# Shaping a nanobody against a WYL domain protein

The starting design is a 124-residue nanobody that sits across the strands of its target, a WYL domain-containing protein from Bacteroidales, and reaches a neighbouring helix.

Target: MPLRRIVIKCTGEQPQYLRALPLHYSQEETEQHDGWSLFGYYLAPTNEFYRKILAPREFMEIVSPEEVRQEYAAILEKMLGQHR

Starting nanobody: QVQLQESGGGLVQAGGSLKLSCTASGLPLSDIAAGWFRQIARKKREFVASIVGARGLINYLDSVKGRFIISRDDAKNTLYLQMNSLKPEDTAVYYCAALDPNKPPGGPGGYYYWGQGTQVTVSS

Folding the sequences together gives this model.
Amino acid sequence: MPLRRIVIKCTGEQPQYLRALPLHYSQEETEQHDGWSLFGYYLAPTNEFYRKILAPREFMEIVSPEEVRQEYAAILEKMLGQHR
Amino acid sequence: QVQLQESGGGLVQAGGSLKLSCTASGLPLSDIAAGWFRQIARKKREFVASIVGARGLINYLDSVKGRFIISRDDAKNTLYLQMNSLKPEDTAVYYCAALDPNKPPGGPGGYYYWGQGTQVTVSS
């Protein structure tokens, strides 16, 4: 599985948590703004990674690359369907 | 080989406008993080604006919000910064920067590739 450069938008208190305890050794805060940040990762987007993004719920959003964003969206769509 | 080439800098009166361009070769800009930074004399480079991912998430430094407009032309693989209502404090060297999707992060803000910069001077 190829390594990908993944950019995630983080809102709420999630940036504070990520600064205190990074999700992956490649984590880098690429942009810091008032009330939200972008975090970069360099990793293979496996189910292990997606589980970590699920825990903070809506406070982490995959922004790029589009293929990884859409793969995660498919997981969320299935979960939503199971809870309707 | 990845190259970023800025153009469009120059001297302008306060209140005026300039449009910066950054043409990329060897790296498509359409689904990555790309943006503009500036270096004011004797200060660290500061973030100015970015456009991130295929959906084009746009972000600005608070002090330029409403005056500067970032955009991306995917067909020309070119990033733009329209700078309006320029102030003397906007005087800086402006750098184009981009993240390589296949390389680990490096440089300020995690950007990997940098242009050589273009000077913007705003006279009072």
């Amino acid at each position: 599985m190829p390594l990908r450069r993944i950019v995630i938008k983080c809102t709420g208190e999630q940036p504070q948590y990520l600064r205190a305890l990074p999700l992956h050794y490649s984590q880098e805060e690429t942009e810091q703004h008032d009330g939200w940040s972008l975090f970069g990762y360099y990793l293979a987007p496996t189910n292990e990674f997606y589980r970590k993004i699920l825990a903070p719920r809506e406070f982490m959003e995959i922004v790029s690359p589009e293929e990884v964003r859409q793969e995660y969206a498919a997981i969320l769509e299935k979960m939503l369907g199971q809870h309707r | 080989q990845v190259q970023l080439q800025e153009s469009g800098g120059g001297l302008v009166q306060a209140g005026g406008s300039l449009k910066l361009s950054c043409t990329a070769s060897g790296l498509p800009l359409s689904d990555i993080a790309a943006g503009w930074f500036r270096q004011i004399a004797r200060k660290k480079r500061e973030f100015v604006a970015s456009i991130v991912g295929a959906r084009g998430l746009i972000n600005y430094l608070d002090s330029v919000k409403g005056r500067f407009i970032i955009s991306r032309d995917d067909a020309k693989n070119t990033l733009y910064l329209q700078m309006n209502s320029l102030k003397p404090e906007d005087t800086a060297v402006y750098y184009c920067a981009a993240l390589d999707p296949n390389k680990p992060p490096g440089g300020p803000g995690g950007y990997y590739y940098w242009g050589q910069g273009t000077q913007v001077t705003v006279s009072s």

Numbering runs sequentially along each chain, not by an antibody scheme. The nanobody's CDR3 loop lies along target R5, E28 and Y42. CDR2 covers target V7 and V63, while CDR1 and CDR2 both meet target E66 on the helix. Several nanobody side chains gather around target E31.

All structures and effects on binding here are computed judgements of a predicted interface, not measurements. Every swap is in the nanobody, and each variant is built on and compared with the current lead, initially the starting design.

## CDR3 and the target's strands

What does L99Q do in CDR3?

Prediction: The modelled interaction gets weaker, and the starting design stays the lead. L99 rests against target R5, whereas the glutamine variant has no reliable placement. An uncharged polar group may be a poor substitute for leucine against the arginine's hydrocarbon stem.

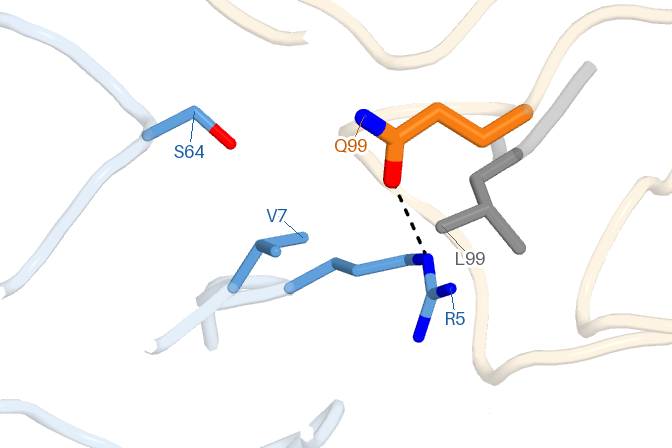
L99Q near target R5, V7 and S64, with the old side chain gray, the new one orange and target residues blue. Here and below, any dashes link polar atoms that lie close in one sampled model; the description keeps to bonds found in a majority of the models.

What about L99M at the same position?

Prediction: The modelled interaction gets much stronger, and this becomes the current lead. M99 keeps the contact with target R5 and extends to V7 and T30, probably because a flexible, unbranched nonpolar chain fills this space better. Elsewhere, nanobody N59 gains contact with target H33 as F47 loses it, and Y111 gives up its hydrogen bond to target E31.

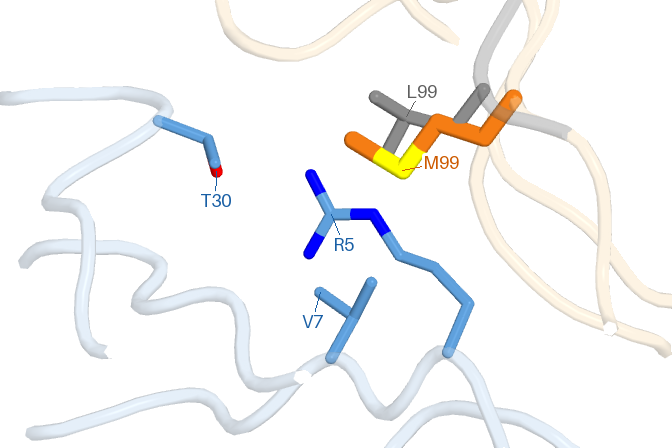
L99M with target R5, V7 and T30.

How does R55K in CDR2 fare alongside P105R and G110E in CDR3?

Prediction: The effect is strongly negative, and the variant is dropped. In the lead, R55 forms a salt bridge with target E66, P105 leans on target R5, and the G110 backbone hydrogen-bonds to target R5 and E28. No dependable pose remains. Like charges beside R5 and E28 could be responsible, but the swaps cannot be separated.

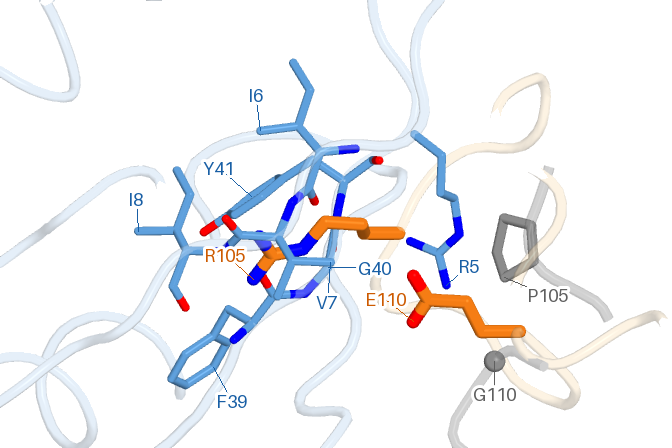
P105R and G110E laid onto the earlier pose, near target R5, V7, G40 and Y41.

What follows from Y111M in CDR3?

Prediction: The modelled interaction weakens sharply, so Y111 stays. The tyrosine only grazes target E31, yet without it the nanobody docks differently, with M111 brushing target Y17 and A20. The ring may help shape the loop, since its slight contact hardly explains the move.

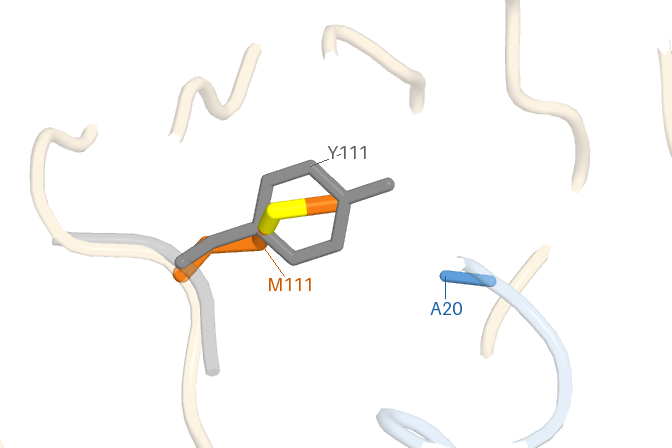
Y111M near target A20, with the old binder laid onto the new pose.

What happens with A34V in CDR1 plus M99D and N102D in CDR3?

Prediction: A large negative effect leaves the lead unchanged. D99 makes a salt bridge with target R5 but lacks methionine's packing against R5, V7 and T30. Position 102 keeps its backbone hydrogen bond to target Y42, and position 34 has no lasting contact either way. Among other shifts, G110 loses its bond to target E28. The lost packing is one plausible cost.

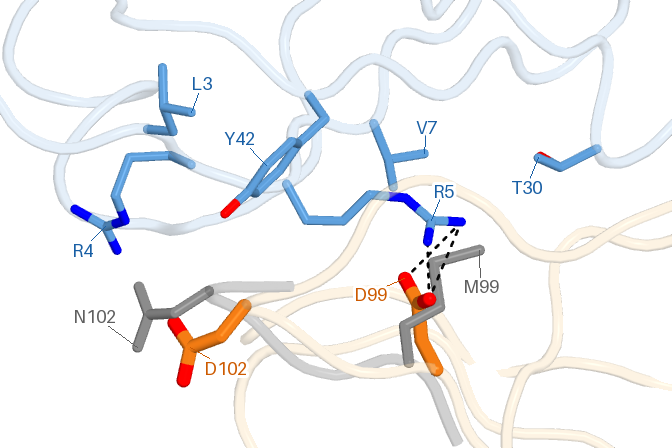
M99D and N102D with target R5, V7, T30 and Y42.

How does the design take L57P in CDR2 with P101G and G110Y in CDR3?

Prediction: The modelled interaction is much weaker, with no trustworthy pose, and the swaps are discarded. L57 covers target L38 and V63, while P101 and G110 bond to target R5 through their backbones. Adding or removing proline and replacing glycine all alter backbone freedom, so any of these could disturb the fit.

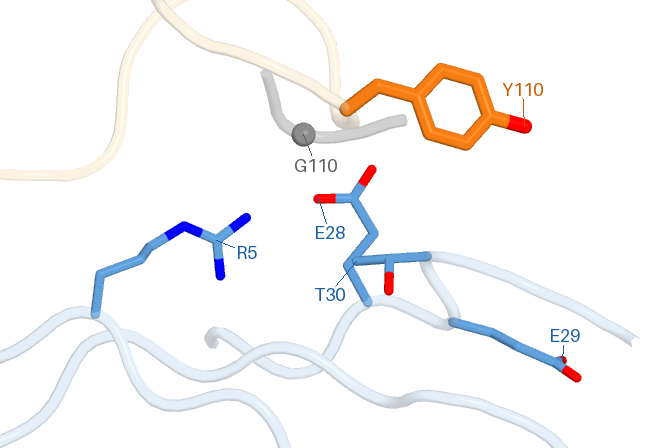
G110Y laid onto the earlier pose, beside target R5, E28, E29 and T30.

## CDR1 and the span of CDR3

Does S30N in CDR1 make a difference?

Prediction: The effect is negative, and the lead keeps its serine. Neither side chain makes steady contact with the target, so the contacts offer no explanation.

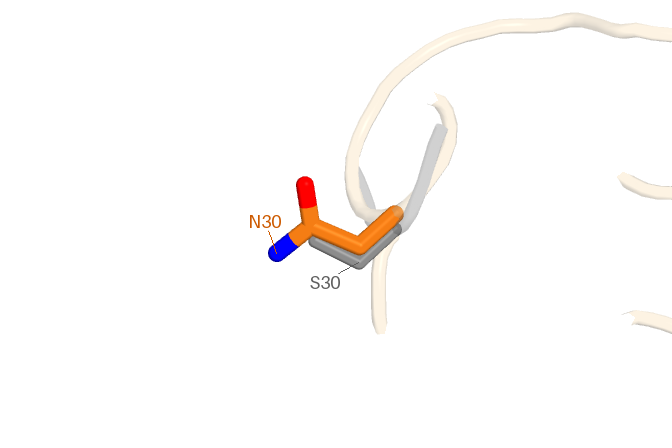
S30N, with no target residue close enough to be drawn.

What comes of pairing D100R with G110N in CDR3?

Prediction: The modelled interaction gets far weaker, and the pair is set aside. D100 lightly touches target R5, and G110 bonds to target R5 and E28, but the variant cannot be placed with confidence. Reversing the charge near R5 could hurt, as could replacing the flexible glycine.

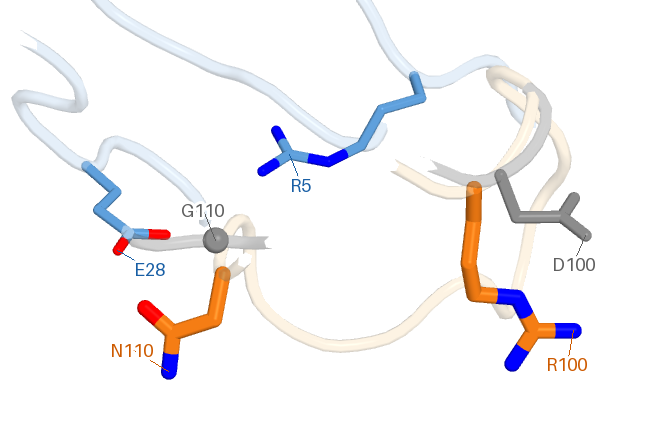
G110N and D100R laid onto the earlier pose, near target R5 and E28.

What if CDR3 takes P101F, P105G and G110R together?

Prediction: The result is strongly negative, and the lead stands. All the original residues engage target R5, P101 and G110 by backbone hydrogen bonds and P105 by packing. The variant has no settled pose, perhaps because its loop no longer holds the shape that fits around that arginine.

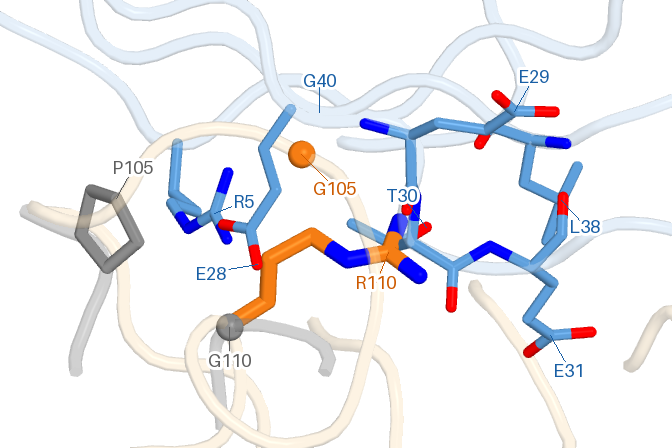
G110R and P105G laid onto the earlier pose, near target R5, E28, T30 and G40.

How does K103L in CDR3 compare?

Prediction: The modelled interaction weakens, so K103 is retained. Lysine and leucine both just skim target R5 and Y42. The contacts do not account for the loss, though a largely exposed position may suit lysine better.

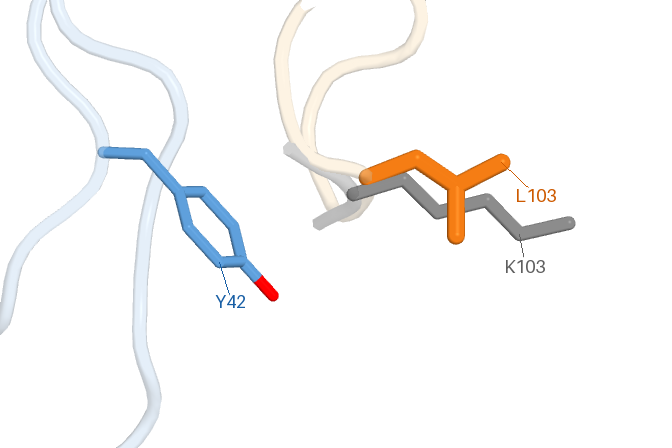
K103L beside target Y42.

What is the effect of S30N in CDR1 combined with M99E and Y111M in CDR3?

Prediction: The effect is positive, and all three swaps enter the current lead. E99 gives up target V7 and T30 but packs against R5 and adds a salt bridge to it. N30 and M111 make no steady contact. Nanobody P105 gains target E28 and G40, and F47 regains target H33. Nanobody D31 no longer crowds the like charge of target E66, while G110 loses its bond to target E28.

S30N and Y111M each weakened the modelled interaction alone, which suggests M99E is the helpful swap, although it is never tried by itself.

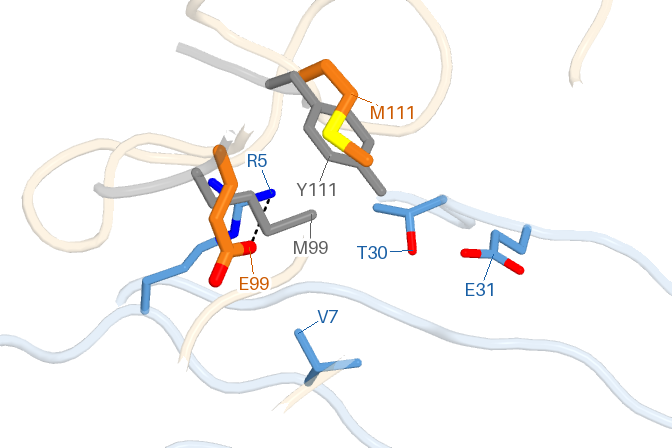
M99E and Y111M with target R5, V7, T30 and E31.

## CDR3 around target R5 and Y42

What does P104L change?

Prediction: The modelled interaction becomes much weaker, and P104 stays. Leucine keeps proline's contact with target Y42 and adds S26, but nanobody N59 loses its hydrogen bond to target E31. That distant loss suggests the proline's rigidity helps seat the whole nanobody.

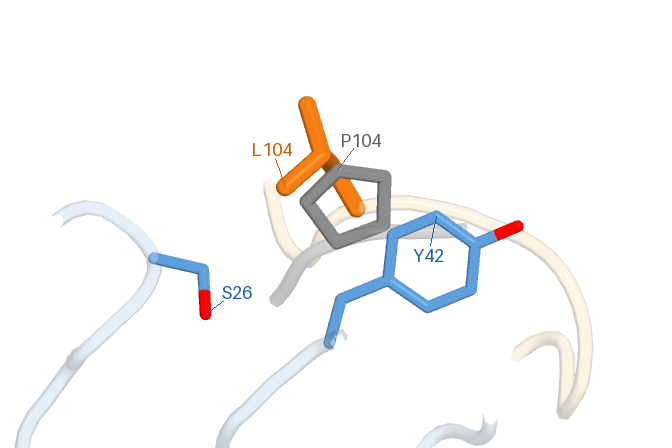
P104L with target S26 and Y42.

How do the conservative swaps E99D, N102D and K103R fare as a set?

Prediction: Their joint effect is negative, and none is kept. Position 99 still packs and pairs with target R5, position 102 still bonds to target Y42, and position 103 remains marginal. Aspartate's shorter reach might matter, but the unchanged contacts leave the cause open.

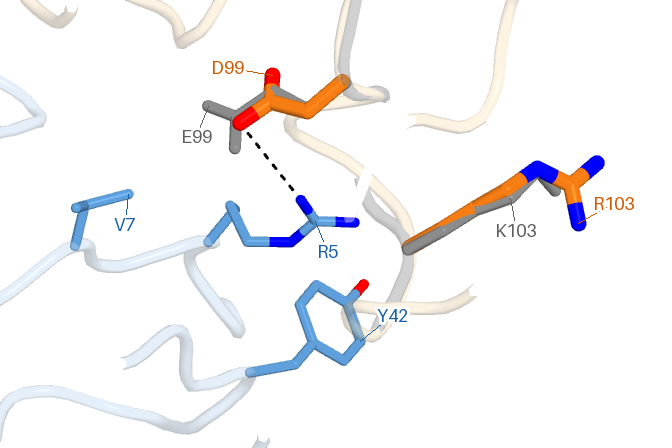
E99D and K103R with target R5, V7 and Y42.

What about D100E together with P105S?

Prediction: The modelled interaction weakens greatly, and the lead is unchanged. D100 only brushes target R5, whereas P105 nestles among target R5, E28, G40 and Y41. No convincing pose emerges. Losing the well-packed ring is the likelier cause, though neither swap is isolated.

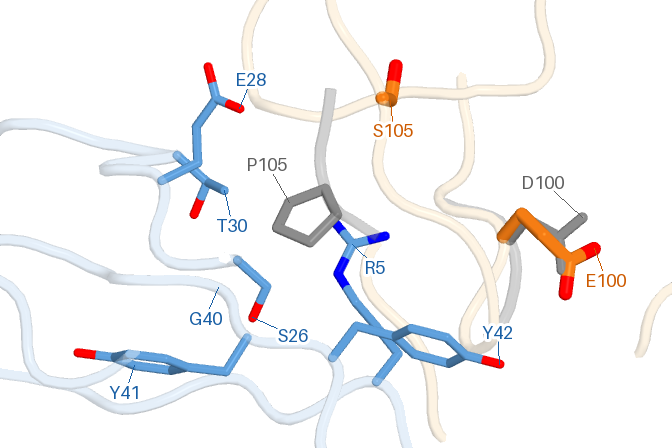
P105S and D100E laid onto the earlier pose, near target R5, E28, G40 and Y41.

Where do E99D, P105A and G109R take the design?

Prediction: The effect is heavily negative, so they are not carried forward. D99 keeps the salt bridge to target R5. R109 forms hydrogen bonds with target E28 and T30, where glycine only skimmed T30. However, A105 makes just faint contact with target R5 and E28, G110 loses its bond to R5, and F47 leaves target H33. The new bonds apparently cannot make up for a looser fit.

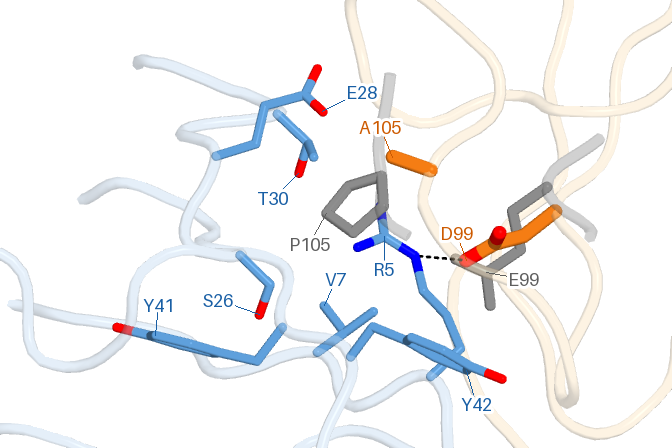
P105A and E99D with target R5, E28, Y41 and Y42.

## CDR2 and its neighbouring loops

What happens when D31E in CDR1, R55N in CDR2 and D100G in CDR3 come together?

Prediction: The modelled interaction is far weaker, with no reliable pose, and the lead stays. Nanobody D31 rests on target P65 and hydrogen-bonds to the backbone of E66, R55 pairs with E66's charge, and D100 lies near target R5. Asparagine cannot form that salt bridge, and a longer acid at 31 may misplace the hydrogen bond, but the blame cannot be divided.

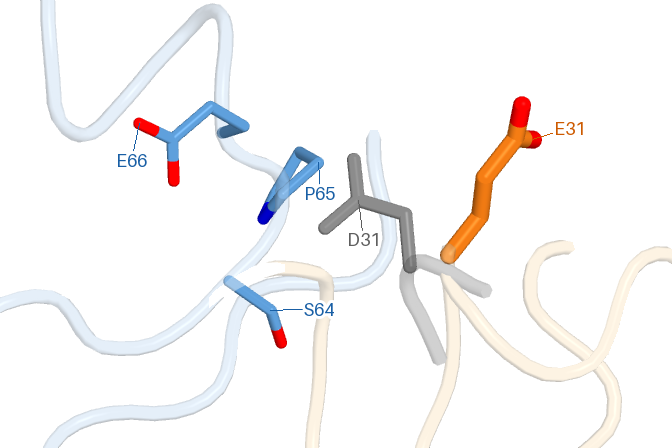
D31E laid onto the earlier pose, beside target S64, P65 and E66.

Does G53P in CDR2 alter the picture?

Prediction: The effect is strongly negative, and glycine is kept. G53 sits just within reach of target V63 and S64, and the proline variant finds no dependable placement. Proline's constrained backbone may distort the turn that presents nanobody V52, A54 and R55.

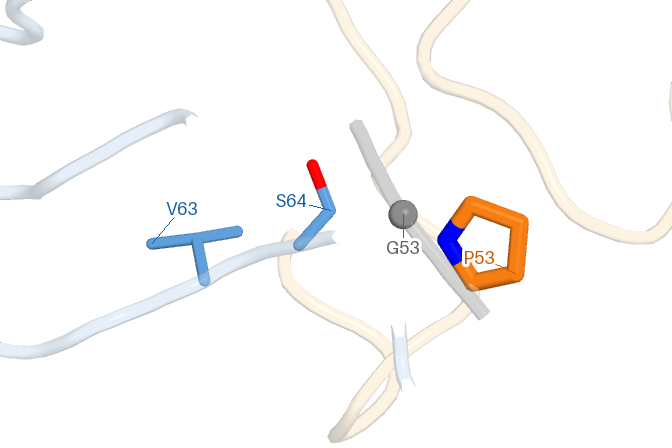
G53P near target V63 and S64.

What does L57I do in CDR2?

Prediction: The modelled interaction gets much weaker, so L57 remains. Leucine lies on target L38 and V63, while the isoleucine variant has no secure pose. Both are equally large and nonpolar, which suggests that branching next to the backbone suits this patch or the loop poorly.

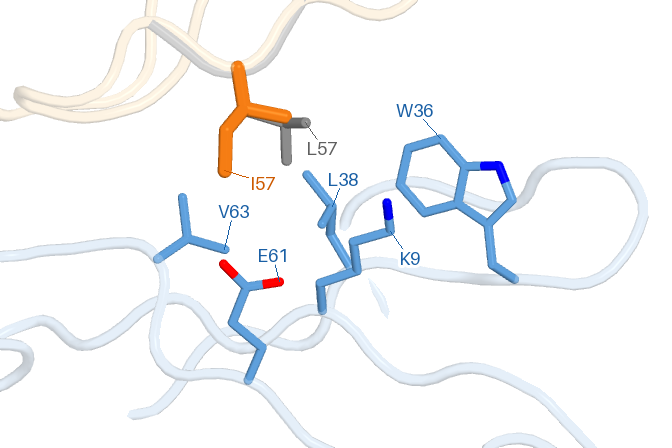
L57I laid onto the earlier pose, near target W36, L38 and V63.

How does N59S in CDR2 work with N102T in CDR3?

Prediction: The modelled interaction gets stronger, and both swaps join the current lead. Like asparagine, S59 hydrogen-bonds to target E31 and rests against H33 and W36. T102 preserves the backbone bond to target Y42. The compact hydroxyl side chains may fit more easily, but these contacts do not reveal which swap helps.

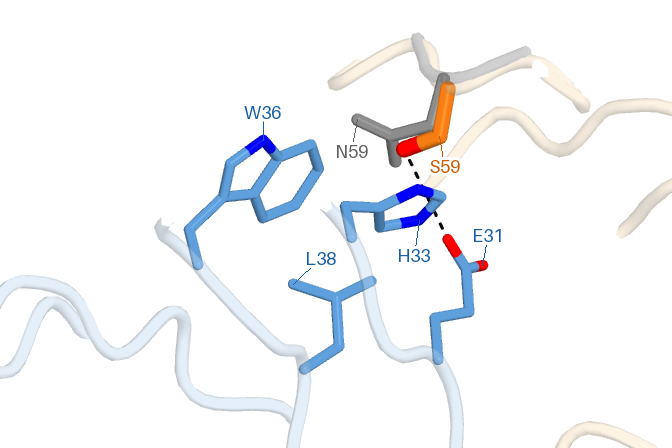
N59S with target E31, H33, W36 and L38.

## What this target wants from a binder

The best design carries S30N, N59S, L99E, N102T and Y111M. Its modelled interaction is much stronger than the starting design's, and its interface is predicted with confidence.

Final nanobody: QVQLQESGGGLVQAGGSLKLSCTASGLPLNDIAAGWFRQIARKKREFVASIVGARGLISYLDSVKGRFIISRDDAKNTLYLQMNSLKPEDTAVYYCAAEDPTKPPGGPGGMYYWGQGTQVTVSS

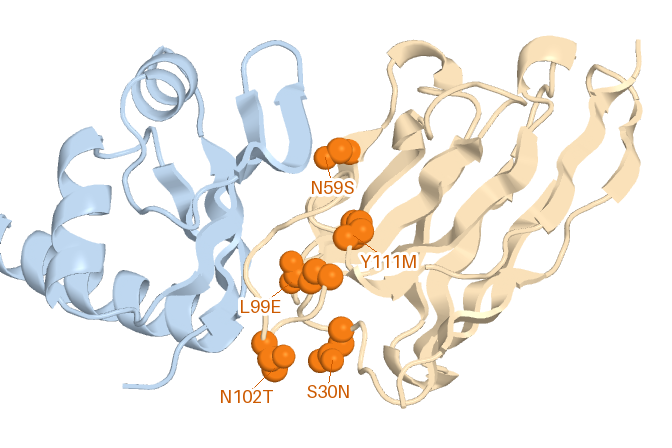
The whole final complex, with the target pale blue, the binder pale orange and side chains that differ from the start as orange spheres.

The predictions favor a CDR3 wrapped around target R5. Nanobody position 99 does best with a long side chain that either packs broadly, like methionine, or packs and pairs with the charge, like glutamate. The backbones of D100, P101, K103 and G110 hydrogen-bond to R5, and that of T102 to target Y42. The rings of P104 and P105 supply packing and probably stiffness.

Beyond CDR3, the predictions favor nonpolar V52 and L57 over target V7, L38 and V63, small hydrogen-bond donors at 50 and 59 for target E31, and aromatic F47 against target E31 and H33. At the helix, nanobody D31 and R55 hold target E66.

They disfavor the single swaps G53P, L57I, L99Q, K103L and P104L. Every variant with aspartate at 99, or with D100, P101, P105 or G110 replaced, also has weaker predicted binding, though always alongside other swaps. N30 and M111 appear in the best design, but neither is favored alone. Overall, the predictions favor keeping the loops' shape while tuning the side chains that already face the target.